The target is the type VI secretion system protein VasD from Rhodocyclales.

Target sequence: MMRVTQRSLLSAGFCLMLAACGGKALAPPPPPTIVQLAVSADAGVNPDAKGRATPVVVRYYLLGNAGPFEAADFFSLFDGDEKALGATMVSREEVTLRPGDSVSSRLAPMQEAKALGVFVAFRDPNKTQWRAVVPVPANKTTAYKVSVLRDRVTITPAP

Starting binder: MKGLTKEQIYDKFLKYMDEAVDEIVEESKKTGRIFKNMEELMEVVIGRPGKKYGLEDDEYAQMVLDQMFRVTKIDIKERPGIKFQ

A model of the two together, with the target as the first chain:
């Protein structure tokens, strides 16, 4: 008799806990932050001393804070980006593009990302614009075009 | 060694690699040389810029060579006159 009463109370308590759990579902989780990149290299990219276009290394970073990326010099990103960016580096991907190449990437960070930073290892960092940065809206899928040109890199919205 | 900045190492190694690639491409055009594989070719091209500049054990210099190796491997594959078995 007492065991049946106790089971009924436990069942009622379980139903109450399910009702409380139903209340926890009132706020749906935010949409993920996703960045889609279309990356292209100009046919004349990264010329050598004879003017011949050469392959180029491109890195894309998702950043929690653009400040360290914007403050870094070329060589500190080139060989020491983990140290230069520290905890602000949410993710890093790297590709090598031949002149005229195009690639696509989808970045879905597990941590909050507020900026997209693109670093290009041009042969002549002193005569090139080897860095570009744009803000990344939270909880949206955002598409960018990354254009690696002869002597600079740009990030623009994609259609 | 203390007088070489990261920029100076980068520029010296880049120039070294460019000259080595140009030289092997010209030699291959003239002689019709056929390489066994990419590894044989890159052993010739990489050369010893670390030894030339006393940077064989320098961590940054080694990283520069590793990246230049990766880029040059892609580039040299498409140069006219380079042939593999």
């Amino acid at each position: 008799m007492m065991r049946v009463t106790q089971r009924s109370l436990l069942s009622a308590g379980f139903c109450l806990m399910l009702a409380a759990c139903g209340g926890k579902a009132l706020a749906p989780p935010p949409p993920p932050t996703i960045v889609q990149l279309a990356v292209s290299a100009d046919a004349g990219v990264n010329p050598d001393a004879k003017g011949r276009a050469t392959p180029v290394v491109v890195r894309y970073y998702l950043l929690g804070n653009a400040g360290p990326f914007e403050a870094a010099d070329f060589f500190s990103l080139f060989d020491g980006d983990e140290k230069a960016l520290g905890a602000t580096m949410v993710s890093r991907e790297e590709v090598t593009l031949r002149p005229g190449d195009s690639v696509s990437s989808r970045l879905a960070p597990m941590q909050e990302a507020k900026a997209l930073g693109v670093f290009v290892a041009f042969r002549d960092p002193n005569k090139t614009q080897w860095r570009a940065v744009v803000p990344v809206p939270a909880n949206k899928t955002t598409a960018y075009k990354v254009s690696v040109l002869r002597d600079r890199v740009t990030i623009t919205p994609a259609p | 060694m203390k007088g070489l900045t990261k920029e100076q190492i980068y520029d010296k190694f880049l120039k070294y690699m460019d000259e080595a690639v140009d030289e092997i491409v010209e030699e291959s055009k003239k002689t019709g040389r056929i390489f066994k594989n990419m590894e044989e070719l890159m052993e010739v091209v990489i050369g010893r810029p670390g030894k030339k500049y006393g940077l064989e054990d320098d961590e940054y210099a080694q990283m520069v060579l590793d990246q230049m190796f990766r880029v040059t491997k892609i580039d040299i594959k498409e140069r006219p006159g380079i042939k593999f078995q």

All structures and binding effects below were computed, not measured.

## Round 1: K6A/D18N

The binder with K6A/D18N was a far weaker predicted hit than the starting design, which remained the incumbent. Both mutations removed a charge from binder helix 1, where K6 had paired with target D79 and rested on F75, and D18 had paired with target R123. The variant could not be placed reliably, so blaming those salt bridges is an inference.

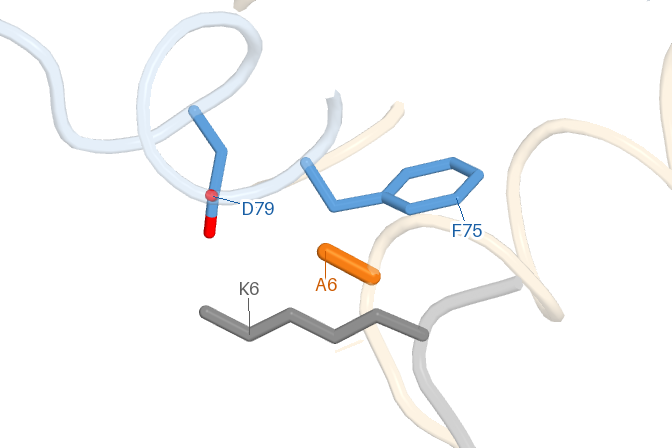
K6A overlaid on the earlier pose, with the old side chain gray, the new one orange, and target F75 and D79 blue. Throughout, dashed lines are the polar contacts of just the one model drawn; a bond that most other predictions lack is treated as absent in the text.

## Round 2: Y60A/E78D

Y60A/E78D was predicted to weaken binding sharply. On binder helix 3, alanine removed the ring that had lain against target F78 and D79, while aspartate shortened the acid reaching target R98. No dependable complex emerged to show which mattered.

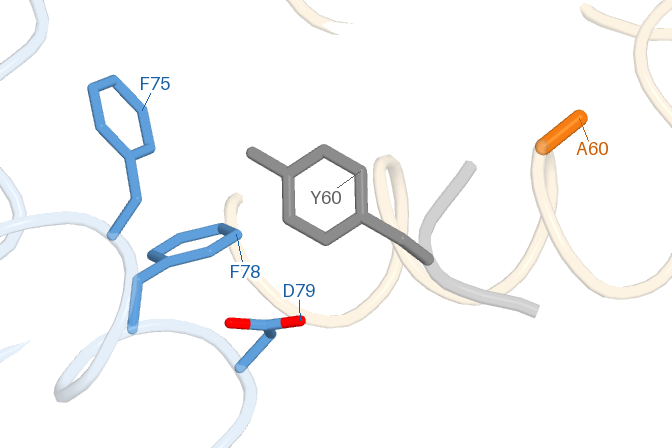
Y60A on the earlier pose, beside target F75, F78 and D79.

## Round 3: Y10G/E78D

With Y10G/E78D, the modelled complex was much weaker. Binder Y10 had nestled against target F74, F75 and F78 and hydrogen-bonded to the F122 backbone. Glycine kept none of this, and the binder shifted. Its D78 still reached target R98, making the missing tyrosine the likelier cause.

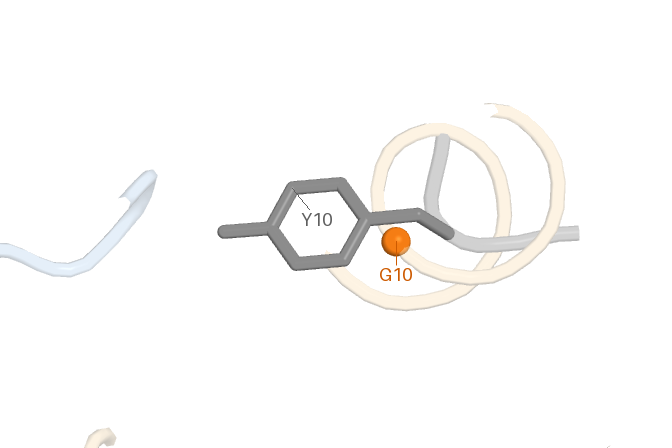
Y10G, with the old binder overlaid on the new pose.

## Round 4: P49I/M68I

P49I/M68I gave a stronger predicted hit and became the incumbent. Neither position, in binder helices 2 and 3 respectively, made lasting contact with the target before or after. Elsewhere, binder Y10 picked up target P125 and binder Y60 hydrogen-bonded to target D79, while some other packing was lost. These trades do not clearly explain the gain. Replacing a proline may have steadied helix 2, but neither mutation was tested alone.

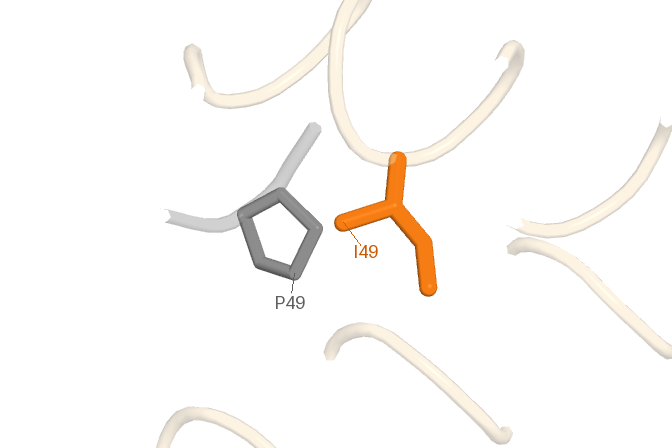
P49I, with the old binder superposed on the new pose.

## Round 5: D18K/V71K

In the computational screen, D18K/V71K weakened predicted binding severely, leaving no reliable pose. Lysine at binder position 18 would face its former partner, target R123, with a like charge. At 71, it put a long, charged chain where valine had packed against target P55. Either could have hurt.

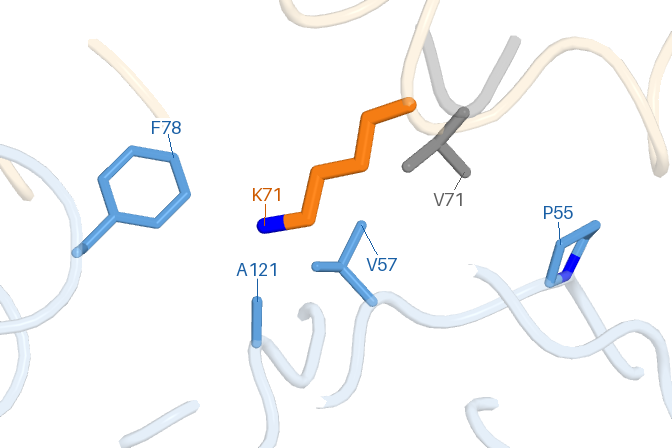
V71K on the earlier pose, near target P55, V57, F78 and A121.

## Round 6: Y10D/D18N

When Y10D/D18N was introduced, the predicted complex was far weaker and its geometry uncertain. Aspartate was probably a poor substitute for a ring among the target's phenylalanines, since burying a charge is costly. Asparagine at binder position 18 again removed the charge that had paired with target R123.

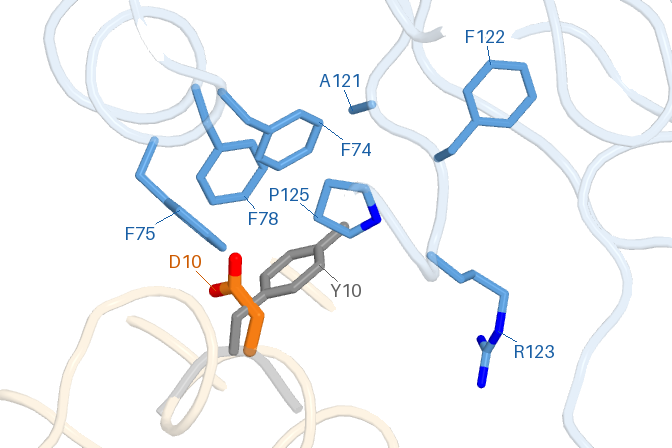
Y10D on the earlier pose, among target F74, F75, F78, F122, R123 and P125.

## Round 7: K6Y/E7V/R79M

The K6Y/E7V/R79M binder was a much weaker computed hit, with no trustworthy placement. The new side chains could not reproduce binder K6's salt bridge to target D79 or binder E7's hydrogen bond to target N126. R79M removed a binder loop charge beside the similarly charged target R52, but any benefit was masked.

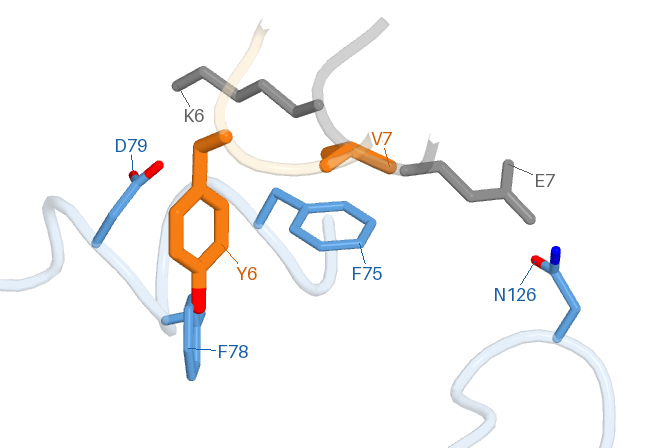
K6Y/E7V on the earlier pose, with target F75, F78, D79 and N126.

## Round 8: D11L/D18L

D11L/D18L was predicted to weaken binding greatly and gave no dependable pose. Binder D11 had only grazed target R123, whereas binder D18 had formed a salt bridge with it. That suggests the second acid was the costlier loss.

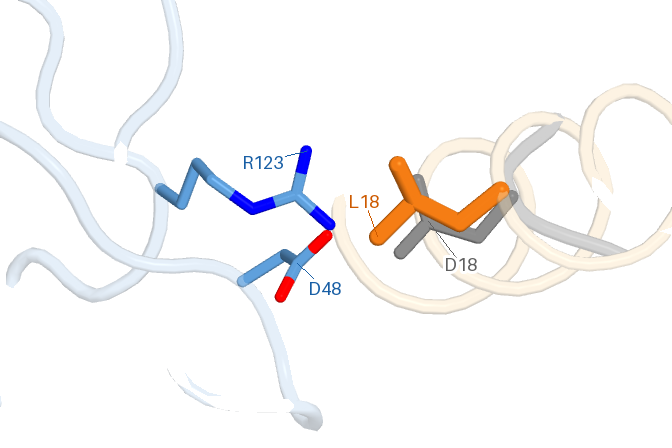
D18L on the earlier pose, near target D48 and R123.

## Round 9: D11E/Q67K/D75Y

With D11E/Q67K/D75Y, the modelled complex was about as tight, and the incumbent stayed. Binder E11 made no lasting contact, and K67 still leaned on target F78 but approached the positive R59. Binder Y75 gave up the salt bridge to target R52 while packing against T54 and P55. Binder D22 now paired with that arginine, perhaps compensating.

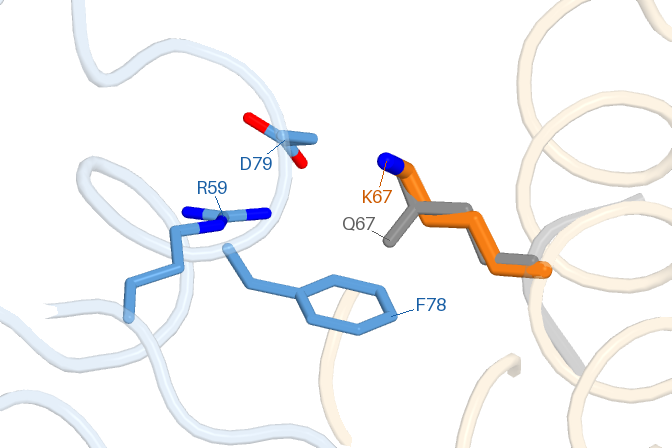
Q67K beside target R59, F78 and D79.

## Round 10: Q67R/K73Y/I74P

Q67R/K73Y/I74P made a weaker predicted hit than the incumbent. Binder R67 added a hydrogen bond to the target D79 backbone, binder Y73 stayed off the interface, and position 74 lost its packing against target R98. Proline may have distorted helix 3. The changes also reached helix 1, where Y10 lost target F74, F122 and R123.

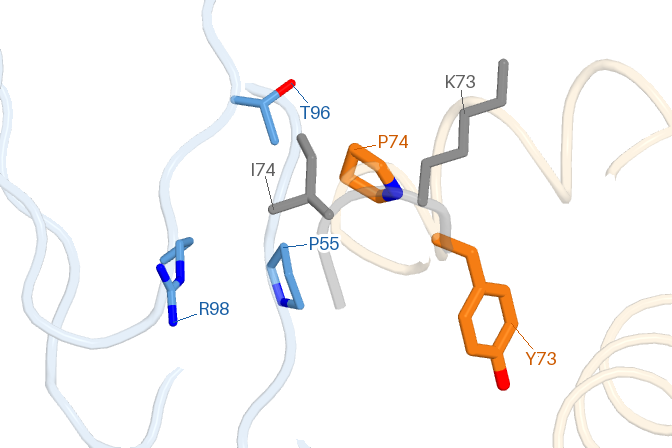
I74P/K73Y with target P55, T96 and R98.

## Round 11: E7S/L14E/V71A

The screen predicted much weaker binding for E7S/L14E/V71A. Binder S7 touched target N126 without the former hydrogen bond. Binder E14 paired with target R123 but sat near the acidic D124, and the smaller binder A71 lost target P55. The pose shifted, and the new salt bridges apparently could not offset the lost packing and added repulsion.

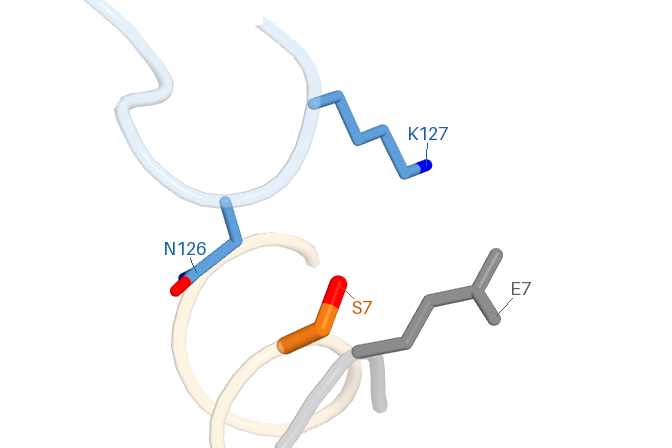
E7S near target N126 and K127, with the old binder on the new pose.

## Round 12: L14A/V64M/V71K

Introducing L14A/V64M/V71K made the computed complex far weaker, with no reliable arrangement. Alanine trimmed the binder leucine resting on target R123, and lysine again replaced the valine facing target P55. Binder V64 had only brushed target F78, so the other mutations look more suspect, though methionine could have crowded the site.

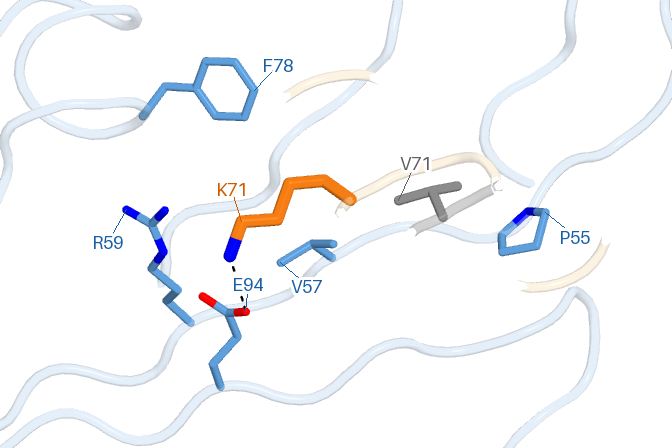
V71K with target P55, V57, R59, F78 and E94.

## Round 13: K6M/Y60R/I74M

The binder with K6M/Y60R/I74M was a stronger predicted hit and became the incumbent. Binder positions 6 and 60 let go of target D79 and left the interface, while binder M74 kept only target T96.

Those losses do not explain an improvement, but the binder also moved. Its Y10 now hydrogen-bonded to the target R123 backbone, its V71 lay against target F74, F75 and F78, and its R70 paired with target D79. The new seating plausibly fitted better, though no single mutation can be credited.

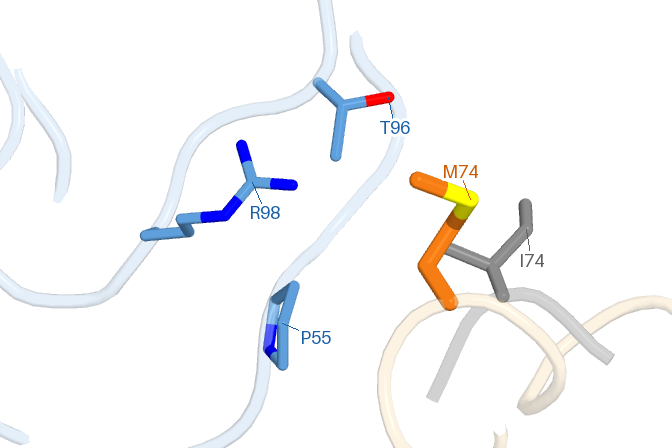
I74M near target P55, T96 and R98, with the old binder on the new pose.

## Round 14: Y10V/L14W/D18Y

Y10V/L14W/D18Y was predicted to weaken binding drastically, and the variant could not be positioned with confidence. All the replaced residues had engaged target R123: binder Y10 through a hydrogen bond, L14 through packing and D18 through charge. The mutations removed the hydroxyl at 10 and the acid at 18 and added bulk between them, probably spoiling that fit.

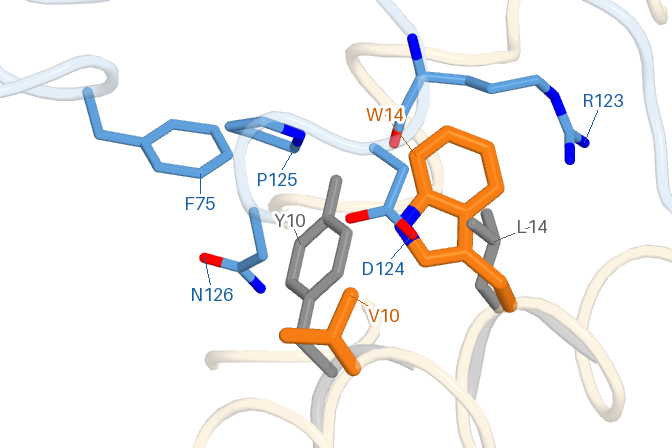
Y10V/L14W on the earlier pose, with target F75, R123, D124, P125 and N126.

## Round 15: R70G/D75L

With R70G/D75L, the modelled complex was much weaker and the pose shifted. Binder position 70 lost its salt bridge to target D79. Binder L75 still touched target T54 and P55 but could not pair with R52. Losing that acid had been tolerated in round 9, albeit in another pose, so I suspect R70G, which may also have loosened the helix.

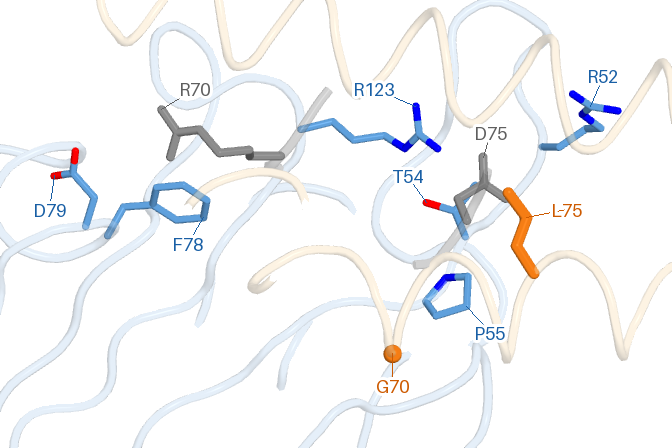
R70G/D75L with target R52, T54, P55, F78, D79 and R123.

## Round 16: E7N/E78Q

E7N/E78Q gave a comparable predicted hit and was not carried forward. Binder N7 stayed against target N126 and added a backbone hydrogen bond. Binder Q78 lost the salt bridge to target R98, so that pairing was either modest in value or compensated.

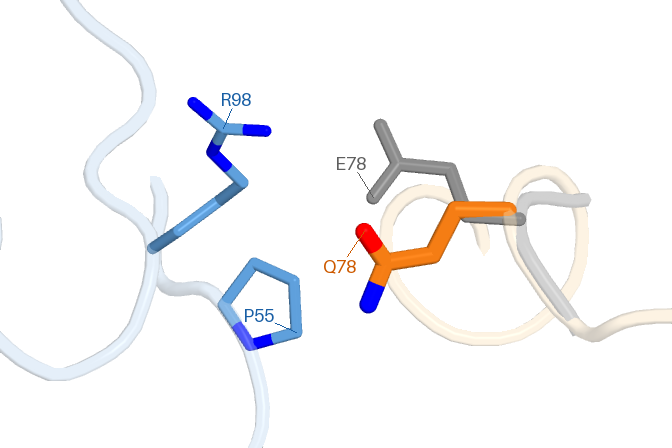
E78Q beside target P55 and R98.

## Round 17: E7T/D11W/R79Y

E7T/D11W/R79Y was predicted to weaken binding heavily. Binder D11, although close to target D124, had paired with target K127, which a bulky, neutral tryptophan could not do. Binder E7 and R79 had rested on target N126 and R52, respectively. Without a credible pose, the cause remained unresolved.

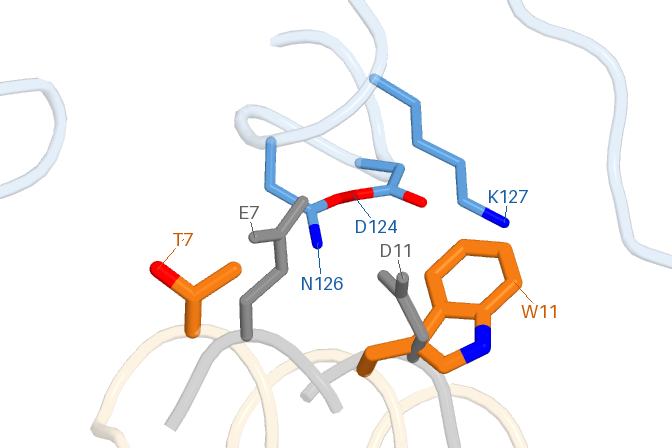
E7T/D11W with target D124, N126 and K127.

## What the predictions favor

The best design was the round 13 incumbent, carrying K6M/P49I/Y60R/M68I/I74M. Its predicted binding was far better than the starting design's, and its interface was modelled with confidence.

Final binder: MKGLTMEQIYDKFLKYMDEAVDEIVEESKKTGRIFKNMEELMEVVIGRIGKKYGLEDDERAQMVLDQIFRVTKMDIKERPGIKFQ

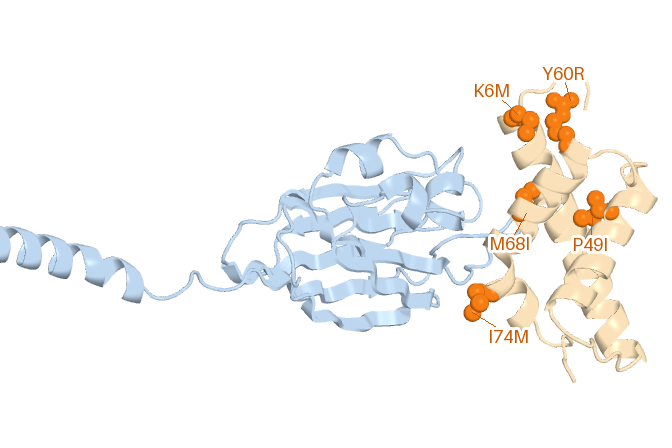
The final complex, with the target pale blue, the binder pale orange and side chains that differ from the start as orange spheres.

On binder helix 1, the predictions favor tyrosine at 10 against target F75 and P125, a medium-sized hydrophobe at 14 against target R123, and an acid at 18 to pair with that arginine. On helix 3, they favor a compact hydrophobe such as valine at 71 against target F74, F75 and F78. Every variant that altered one of these positions fared far worse, although always alongside other mutations.

Around this center, the models favor complementary charges: binder R70 with target D79, and binder D11, D22 and D75 with target K127, K50 and R52, respectively. Binder positions 7 and 78 accepted neutral amides, and 6 and 60 needed no direct contact in the final pose. The predictions argue against shrinking binder Y10, removing the acid at 18, or putting a charge at 14 or 71, and more tentatively against proline or glycine in the contact helices.